User: The target is a WYL domain-containing protein from Paenibacillus: MRNELEKRIGRVVTIIYADRRSGFTKRRIKLLGVEGNAVKAFCLERLAPRTFLLPSILAVEAYAPPAERRPRRESAGGYHALRR

The starting binder is an antibody Fv, numbered sequentially along each chain: VH: EVQLQESGPSLVKPSQTLSLTCSVTGDSIEDDTWSWIRKFPGNKLEYMGYILDDGSTHYHPSLKSRISITRDTSKNQYYLQLNSVTTEDTATYYCARDTPNYWGQGTSVTVSS VL: DIVLTQSPATLSVTPGDSVSLSCRASQSNDFLLHWYQQKSHESPRLLIKYESERASGIPSRFSGSGSGTDFTLSINSVETEDFGMYFCQQFYEFIMTFGGGTKLEIK

Modelled complex:
């Protein structure tokens, strides 16, 4: 997980995140850095910078480029990448 | 629905500390990013800084020596402190959520003797 | 140094004209550039997010374009309710920065 995120610093990725309050969420984030267990990113759904806990990131995949409008497609559940 | 309301003094003397409160209703401040933004008399905006969901803060470099943003989650409030004010700090101050999507109404602050 | 330069400072137009407002960033940050409108006696509102995506409820006469360091807000056929201030805003290395603004006023 850490290596996958570090390779994509400066890029947008889609993550599956285990939020203690909301359960599992799908987030589009622009990666800013990884320091210890803290992943600093800009969350596109929130239009705001956020901190994500590295152990709570269950899956990561590349985000489609914003250069063209694409229908949003969720890969949740079907990816089974929630297994570690 | 999220609502934000600024409160604090409308007049502050030079060299004093400006202290403002943002009261938030309709959502918990623990979950989001909360900001202070000001508009100067010439209609210019300055993004002063923000506090993240984990309590960490980031400030505009020009203010970093004078600014403090804090929160009290039990009161659902967050705060601005700006030290050593001058007349150039005269502005309308806004609290806001998320970079921002939701804004308070703004509070006018004059720094004058 | 993180600076957004908006031009022109003031743009005087007649309703029905089409206009373009410029924002130039000193730092490239791909798509984390947004546009805000502020009318007299109102709080700012988000118009365009991520360079070109209209925010919810924003009329289609507003559009954003550009990339890298050069960005444009276009208003096709200005309406009377469109007069006011327009700001670009960038997130770069944890710093949020507003441009100096463009005033759109009636000719």
């Amino acid at each position: 997980m850490r290596n996958e995120l570090e390779k994509r610093i400066g890029r947008v990725v889609t993550i599956i995140y285990a939020d203690r309050r909301s359960g599992f969420t799908k987030r589009r984030i622009k990666l800013l850095g990884v320091e210890g267990n803290a992943v600093k990113a800009f969350c596109l759904e929130r239009l705001a910078p956020r901190t994500f806990l590295l152990p709570s990131i269950l899956a990561v995949e590349a985000y489609a480029p914003p250069a063209e409008r694409r229908p949003r497609r969720e890969s949740a559940g079907g990816y089974h990448a929630l297994r570690r | 629905e999220v609502q934000l309301q600024e409160s604090g003094p409308s007049l502050v003397k030079p060299s004093q500390t400006l202290s403002l409160t943002c009261s938030v209703t309709g959502d918990s401040i623990e979950d989001d990013t909360w900001s202070w933004i000001r508009k100067f008399p010439g209609n210019k905006l300055e993004y002063m800084g923000y506090i993240l969901d984990d309590g960490s803060t980031h400030y505009h470099p020009s203010l970093k020596s004078r600014i403090s943003i804090t929160r009290d989650t039990s009161k659902n409030q967050y705060y601005l402190q700006l030290n050593s004010v001058t007349t150039e700090d005269t502005a309308t101050y806004y609290c806001a959520r998320d970079t921002p999507n939701y804004w308070g109404q703004g509070t006018s602050v004059t720094v004058s003797s | 140094d993180i600076v957004l330069t908006q031009s022109p400072a003031t743009l005087s137009v007649t309703p029905g004209d089409s206009v373009s407002l410029s924002c130039r960033a000193s730092q490239s940050n791909d798509f984390l550039l947004h546009w805000y409108q502020q009318k007299s006696h109102e709080s700012p509102r988000l118009l365009i997010k991520y360079e070109s995506e209209r925010a919810s409820g924003i009329p289609s006469r507003f559009s954003g374009s550009g990339s890298g360091t050069d960005f444009t807000l276009s208003i096709n056929s200005v309406e009377t309710e469109d007069f006011g201030m327009y700001f670009c805003q960038q997130f770069y290395e944890f710093i949020m920065t507003f441009g100096g603004g463009t005033k759109l006023e009636i000719k």

Where does it sit?

Expert: It covers target strand residues including V12, K40, F42 and L47 through T51, plus helical L44 and R46 and loop residue R21. All structures and outcomes here come from prediction rather than measurement, so real binding may differ.

User: The first candidate is heavy-chain S56T + light-chain E51V. S56 grazes target K40, and E51 has no stable contact. Is this predicted to strengthen or weaken binding?

Expert: It is predicted to strengthen it, and this becomes the parent. T56 still only grazes K40 and V51 makes no lasting contact, so the contacts don't explain the gain.

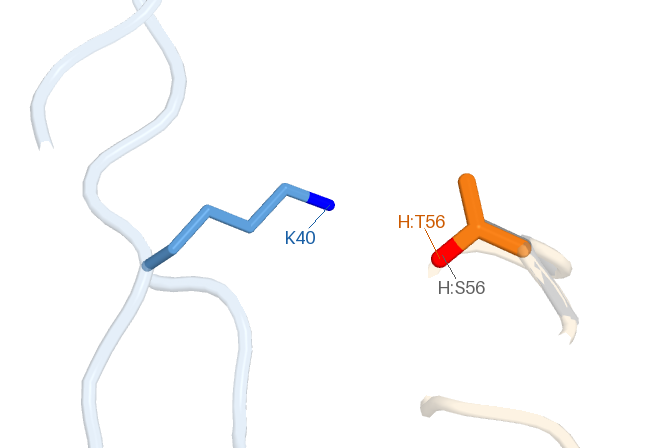
Heavy-chain S56T near target K40, with the old binder overlaid on the new pose, the old side chain gray, the new one orange and target residues blue. Dashes in these pictures mark polar contacts in a single prediction; the text goes by what most predictions agree on, which may be fewer bonds.

User: In heavy-chain E30D + light-chain F91H, E30 forms a salt bridge with target R20, and F91 rests against target L32, F42 and P49. Do the mutations reduce predicted affinity?

Expert: Yes, sharply, and no reliable pose emerges. Polar histidine probably suits that hydrophobic patch poorly, though the shorter aspartate may also miss R20.

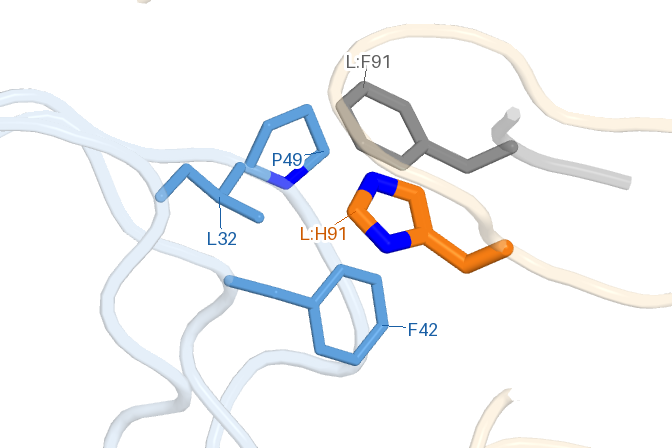
Light-chain F91H with target L32, F42 and P49.

User: Take heavy-chain L52Y + light-chain D30W. L52 lies against target P49, and D30 brushes target K30. What do you predict for target engagement?

Expert: Probably much weaker engagement. Y52 reaches target K40, P49 and R50, but W30 finds no stable partner, and heavy-chain T33 leaves target A48. Losing an acid near a lysine may contribute.

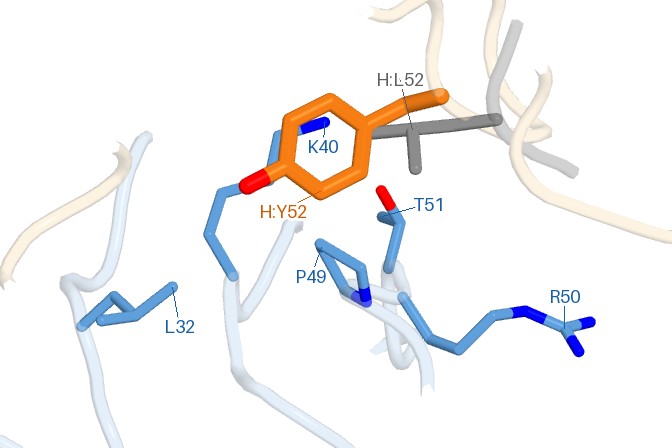
Heavy-chain L52Y with target K40, P49 and R50.

User: Next is heavy-chain S28F + light-chain L32Q. S28 skims target R21, and the leucine sits against target F42. Is predicted binding stronger or weaker?

Expert: Weaker in the prediction. F28 leans on R21 and Q32 still meets F42, but light-chain F31 loses target V12 and L44. A polar amide may unsettle this hydrophobic cluster.

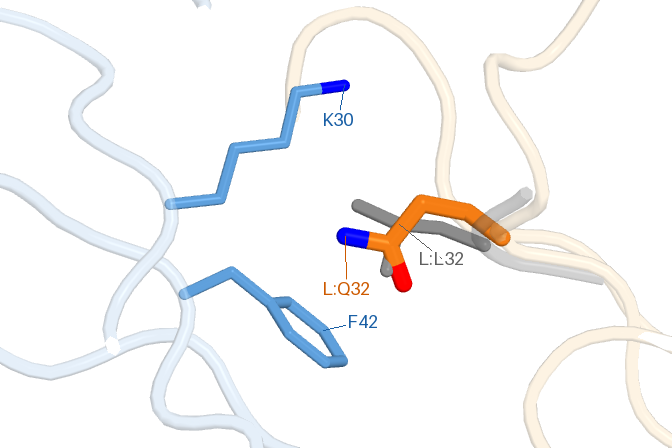
Light-chain L32Q with target K30 and F42.

User: In heavy-chain T33K + D53E, T33 touches target A48 and hydrogen-bonds to the target P49 backbone. D53 makes a salt bridge to target R50 and a hydrogen bond to the target T51 backbone. Does modelled affinity fall?

Expert: Yes, it is predicted to fall steeply. K33 lies against A48 and P49 without the hydrogen bond, and E53 keeps the T51 bond but loses the salt bridge. A long, positive lysine plausibly fits badly where a short hydroxyl meets backbone.

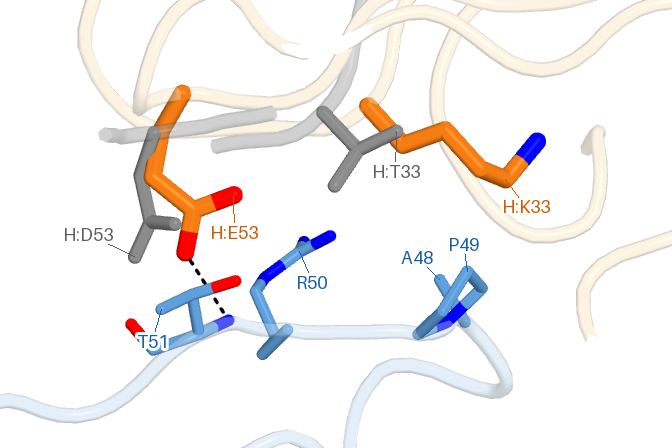
Heavy-chain T33K + D53E with target A48, P49, R50 and T51.

User: Heavy-chain D53M + T56R replaces that same aspartate and the threonine grazing target K40. What is the expected effect on engagement?

Expert: Probably no change, so the parent stays. M53 only rests on target T51, while heavy-chain D32 picks up a salt bridge to target R50, perhaps compensating. R56 pairs with target E35 but sits near the like-charged K40.

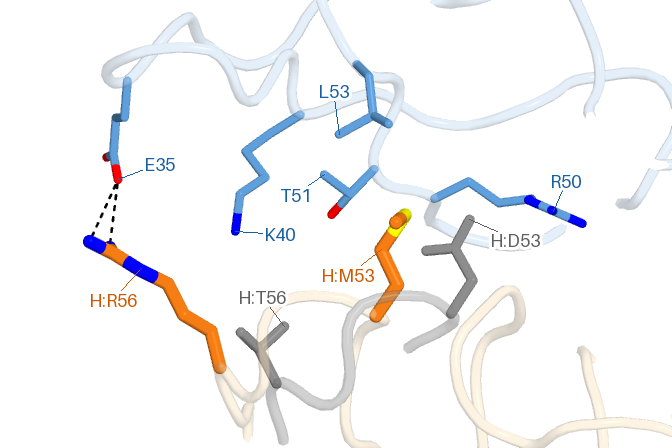
Heavy-chain D53M + T56R with target E35, K40, R50 and T51.

User: Heavy-chain L52W + T56W changes the leucine on target P49 and the threonine by target K40. Should predicted binding strengthen or weaken?

Expert: Neither; predicted binding holds about level, and the parent is kept. W52 spreads across K40, P49 and target R50, and W56 lies against K40. There seems to be room for rings here, which casts suspicion on light-chain D30W in the earlier L52Y candidate.

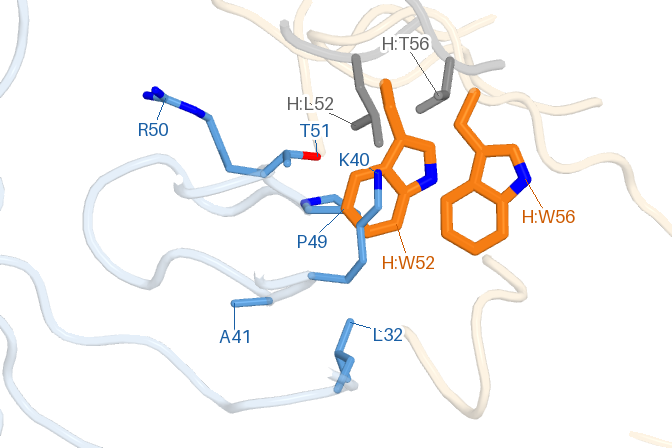
Heavy-chain L52W + T56W with target K40, P49 and R50.

User: In heavy-chain D98W + light-chain F31Y, D98 contacts target R46, and F31 contacts target V12, K30 and L44. Is affinity predicted to drop?

Expert: Yes, the predicted drop is large. W98 touches target L47 and A48 instead, and Y31 keeps only L44. Either the lost acid near R46 or a hydroxyl disturbing the hydrophobic contact could be responsible.

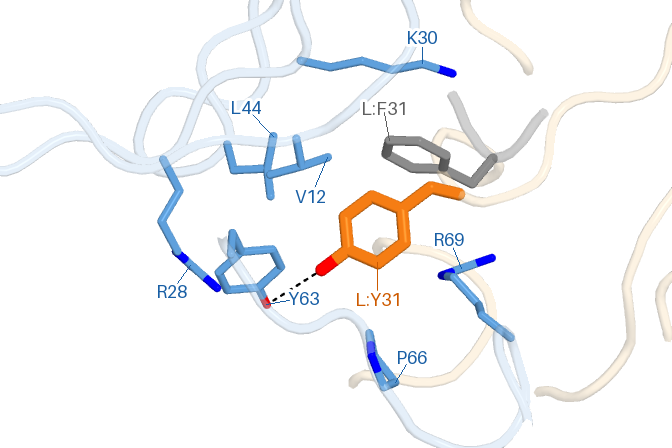
Light-chain F31Y with target V12, K30 and L44.

User: Consider heavy-chain D54E + D98E. D54 forms a salt bridge with target K40 and a hydrogen bond with target T51, while D98 adjoins target R46. What do you predict for engagement?

Expert: Probably about the same engagement, leaving the parent in place. E54 preserves both interactions, and E98 adds a salt bridge to R46. Keeping the charges seems tolerated, but the extra bridge brings no evident gain.

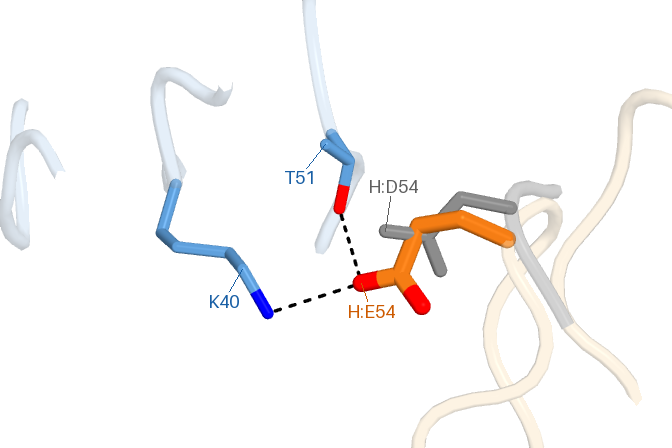
Heavy-chain D54E with target K40 and T51.

User: Now pair heavy-chain D54E, at target K40 and T51, with light-chain F31V, which removes the ring on target V12, K30 and L44. Which way does predicted binding move?

Expert: It is predicted to weaken. V31 only brushes K30, and this time E54 has no lasting contact. Since D54E is tolerated alongside D98E, the likelier cause is a valine too short to cover V12 and L44.

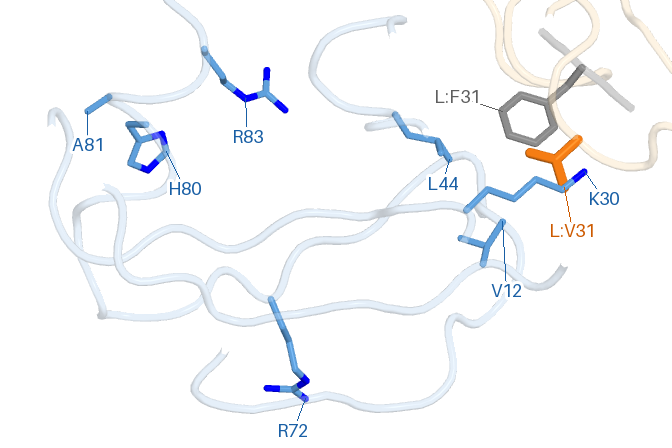
Light-chain F31V with target V12, K30 and L44.

User: Heavy-chain E30F + light-chain F31K replaces the acid paired with target R20 and that same ring. Does it lower computed affinity?

Expert: Yes, computed affinity declines. F30 lies against R20 without a salt bridge, and K31 makes no stable contact. All three F31 replacements lose target V12, suggesting that phenylalanine fits best, though none comes alone.

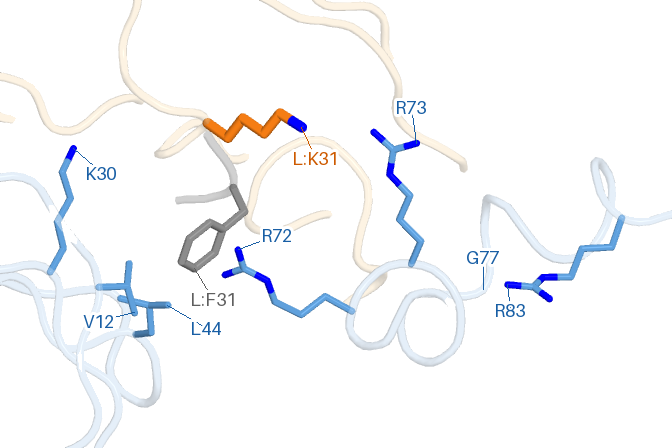
Light-chain F31K with target V12, K30 and L44.

User: In heavy-chain D53W + light-chain F91Y, D53 engages target R50 and T51, and F91 covers target L32, F42 and P49. How is engagement expected to respond?

Expert: Probably weaker engagement. W53 keeps the T51 backbone bond and reaches target L53 but leaves R50, while Y91 retains all three partners. Tryptophan's bulk or a hydroxyl in a hydrophobic patch may be the cost.

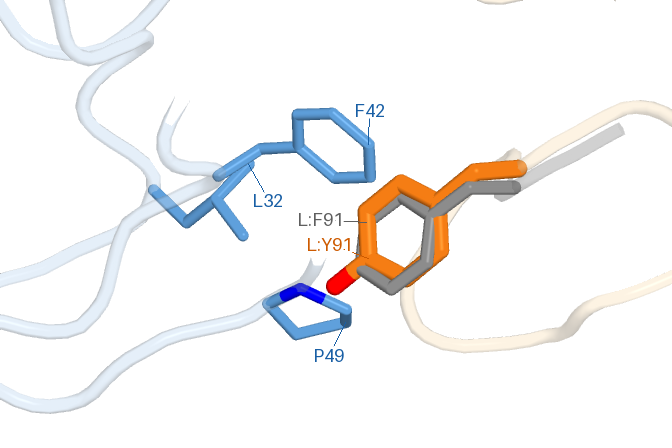
Light-chain F91Y with target L32, F42 and P49.

User: Next is heavy-chain D32H + P100G. D32 forms a salt bridge with target R46, and P100 has no stable contact. Is binding predicted to strengthen or weaken?

Expert: It is predicted to strengthen, making this the parent. H32 lies against R46, the heavy-chain D31 backbone gains a hydrogen bond to R46, and heavy-chain R97 no longer sits near that like charge. G100 has no lasting contact but may let CDR-H3 relax. Neither mutation can be credited alone.

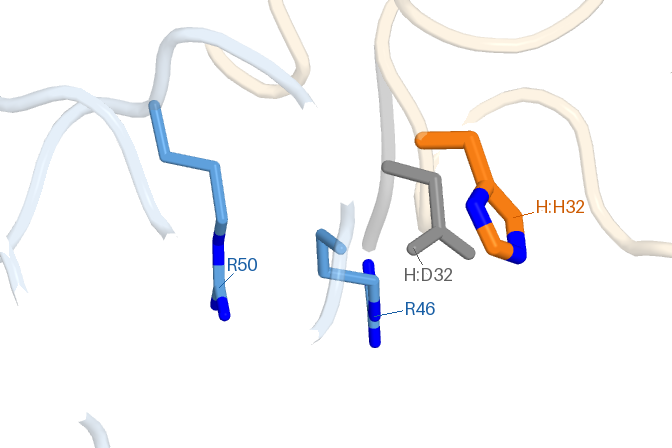
Heavy-chain D32H with target R46 and R50.

User: In heavy-chain T99R + light-chain Y50D, T99 touches target L47 and hydrogen-bonds to its backbone. Y50 covers target F42, L44 and L47 and hydrogen-bonds to the L44 backbone. Is predicted affinity reduced?

Expert: Yes, greatly, and the prediction finds no dependable pose. Both mutations put charge against hydrophobic surface and probably disrupt the bonds to backbone, so either could suffice.

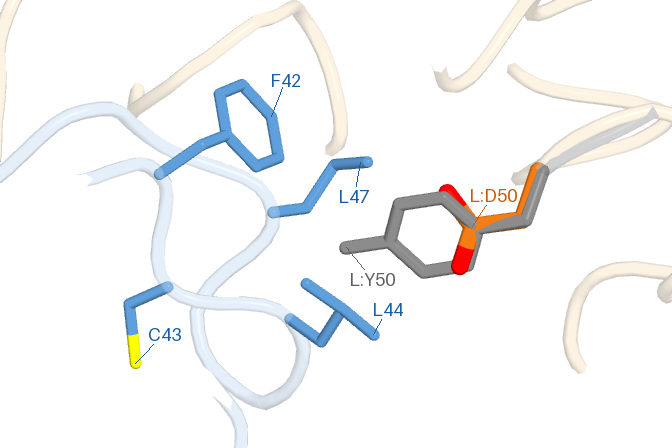
Light-chain Y50D, overlaid on the parent's pose, with target F42, L44 and L47.

User: Take heavy-chain D53H + light-chain K49L. D53 engages target R50 and T51, and the framework lysine skims target L47. What is the predicted consequence for engagement?

Expert: Probably little change, so the parent stands. H53 hydrogen-bonds to R50 and the T51 backbone, and L49 settles against L47. As with D53M, the salt bridge at this position looks replaceable.

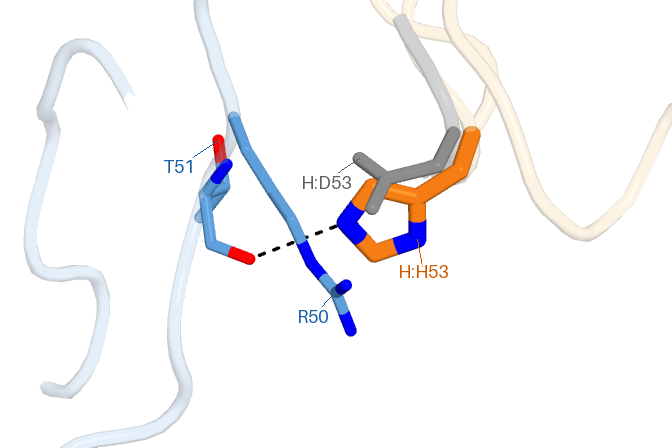
Heavy-chain D53H with target R50 and T51, the old binder overlaid on the new pose.

User: In heavy-chain D54F + light-chain L32G, D54 hydrogen-bonds to target T51, and the leucine contacts target K30 and F42. Is predicted binding stronger or weaker?

Expert: Far weaker in the prediction, and the pose moves. F54 rests on T51 and target L53 without the hydrogen bond, G32 loses its contacts, and light-chain F31 leaves target V12. As with L32Q, removing the leucine may destabilize its neighbor.

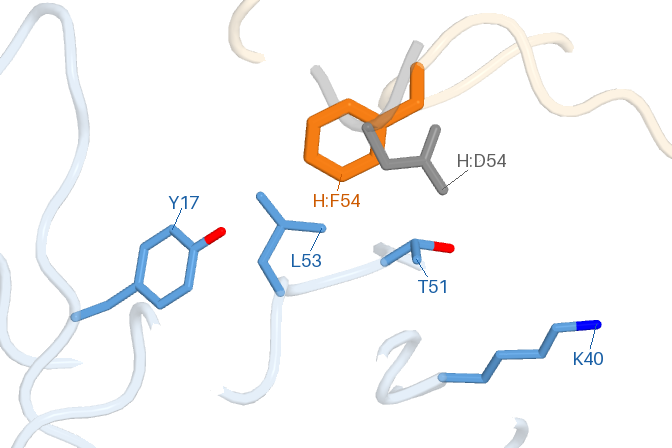
Heavy-chain D54F with target K40, T51 and L53.

User: Which design is best overall?

Expert: The one carrying heavy-chain D32H + S56T + P100G and light-chain E51V, which has a confident modelled interface and is predicted to bind far better than the start: VH: EVQLQESGPSLVKPSQTLSLTCSVTGDSIEDHTWSWIRKFPGNKLEYMGYILDDGTTHYHPSLKSRISITRDTSKNQYYLQLNSVTTEDTATYYCARDTGNYWGQGTSVTVSS VL: DIVLTQSPATLSVTPGDSVSLSCRASQSNDFLLHWYQQKSHESPRLLIKYVSERASGIPSRFSGSGSGTDFTLSINSVETEDFGMYFCQQFYEFIMTFGGGTKLEIK

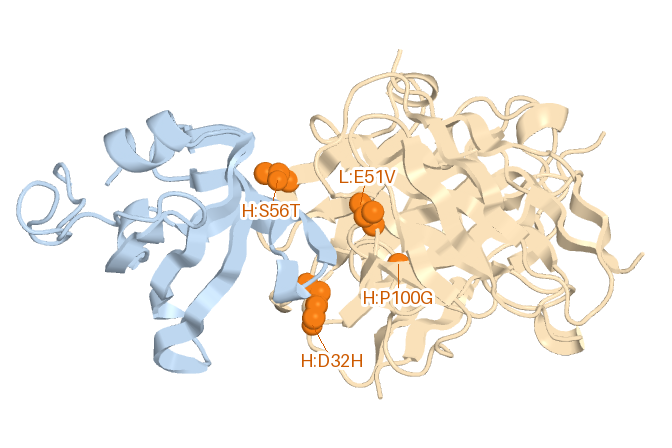
The final complex, with the target pale blue, the binder pale orange and side chains that differ from the start as orange spheres.

User: What does this target want from a binder?

Expert: Paired mutations make this an inference, but the predictions favor hydrophobic light-chain cover: F31 on target V12 and L44, L32 on target F42, Y50 on target F42, L44 and L47, and F91 on target L32, F42 and P49. They also favor short heavy-chain hydroxyls, with T33 and T99 bonding to the target backbone at P49 and L47.

Around this core, the best design places heavy-chain H32 on target R46, an acid at heavy-chain 54 by target T51, and heavy-chain T56 bonding to target K40. Heavy-chain 52, 53 and 56 accept some variety without predicted gain. The predictions argue against shrinking the light-chain hydrophobic residues or making them more polar, putting long positive side chains at heavy-chain 33 or 99, and adding bulk merely for more contact.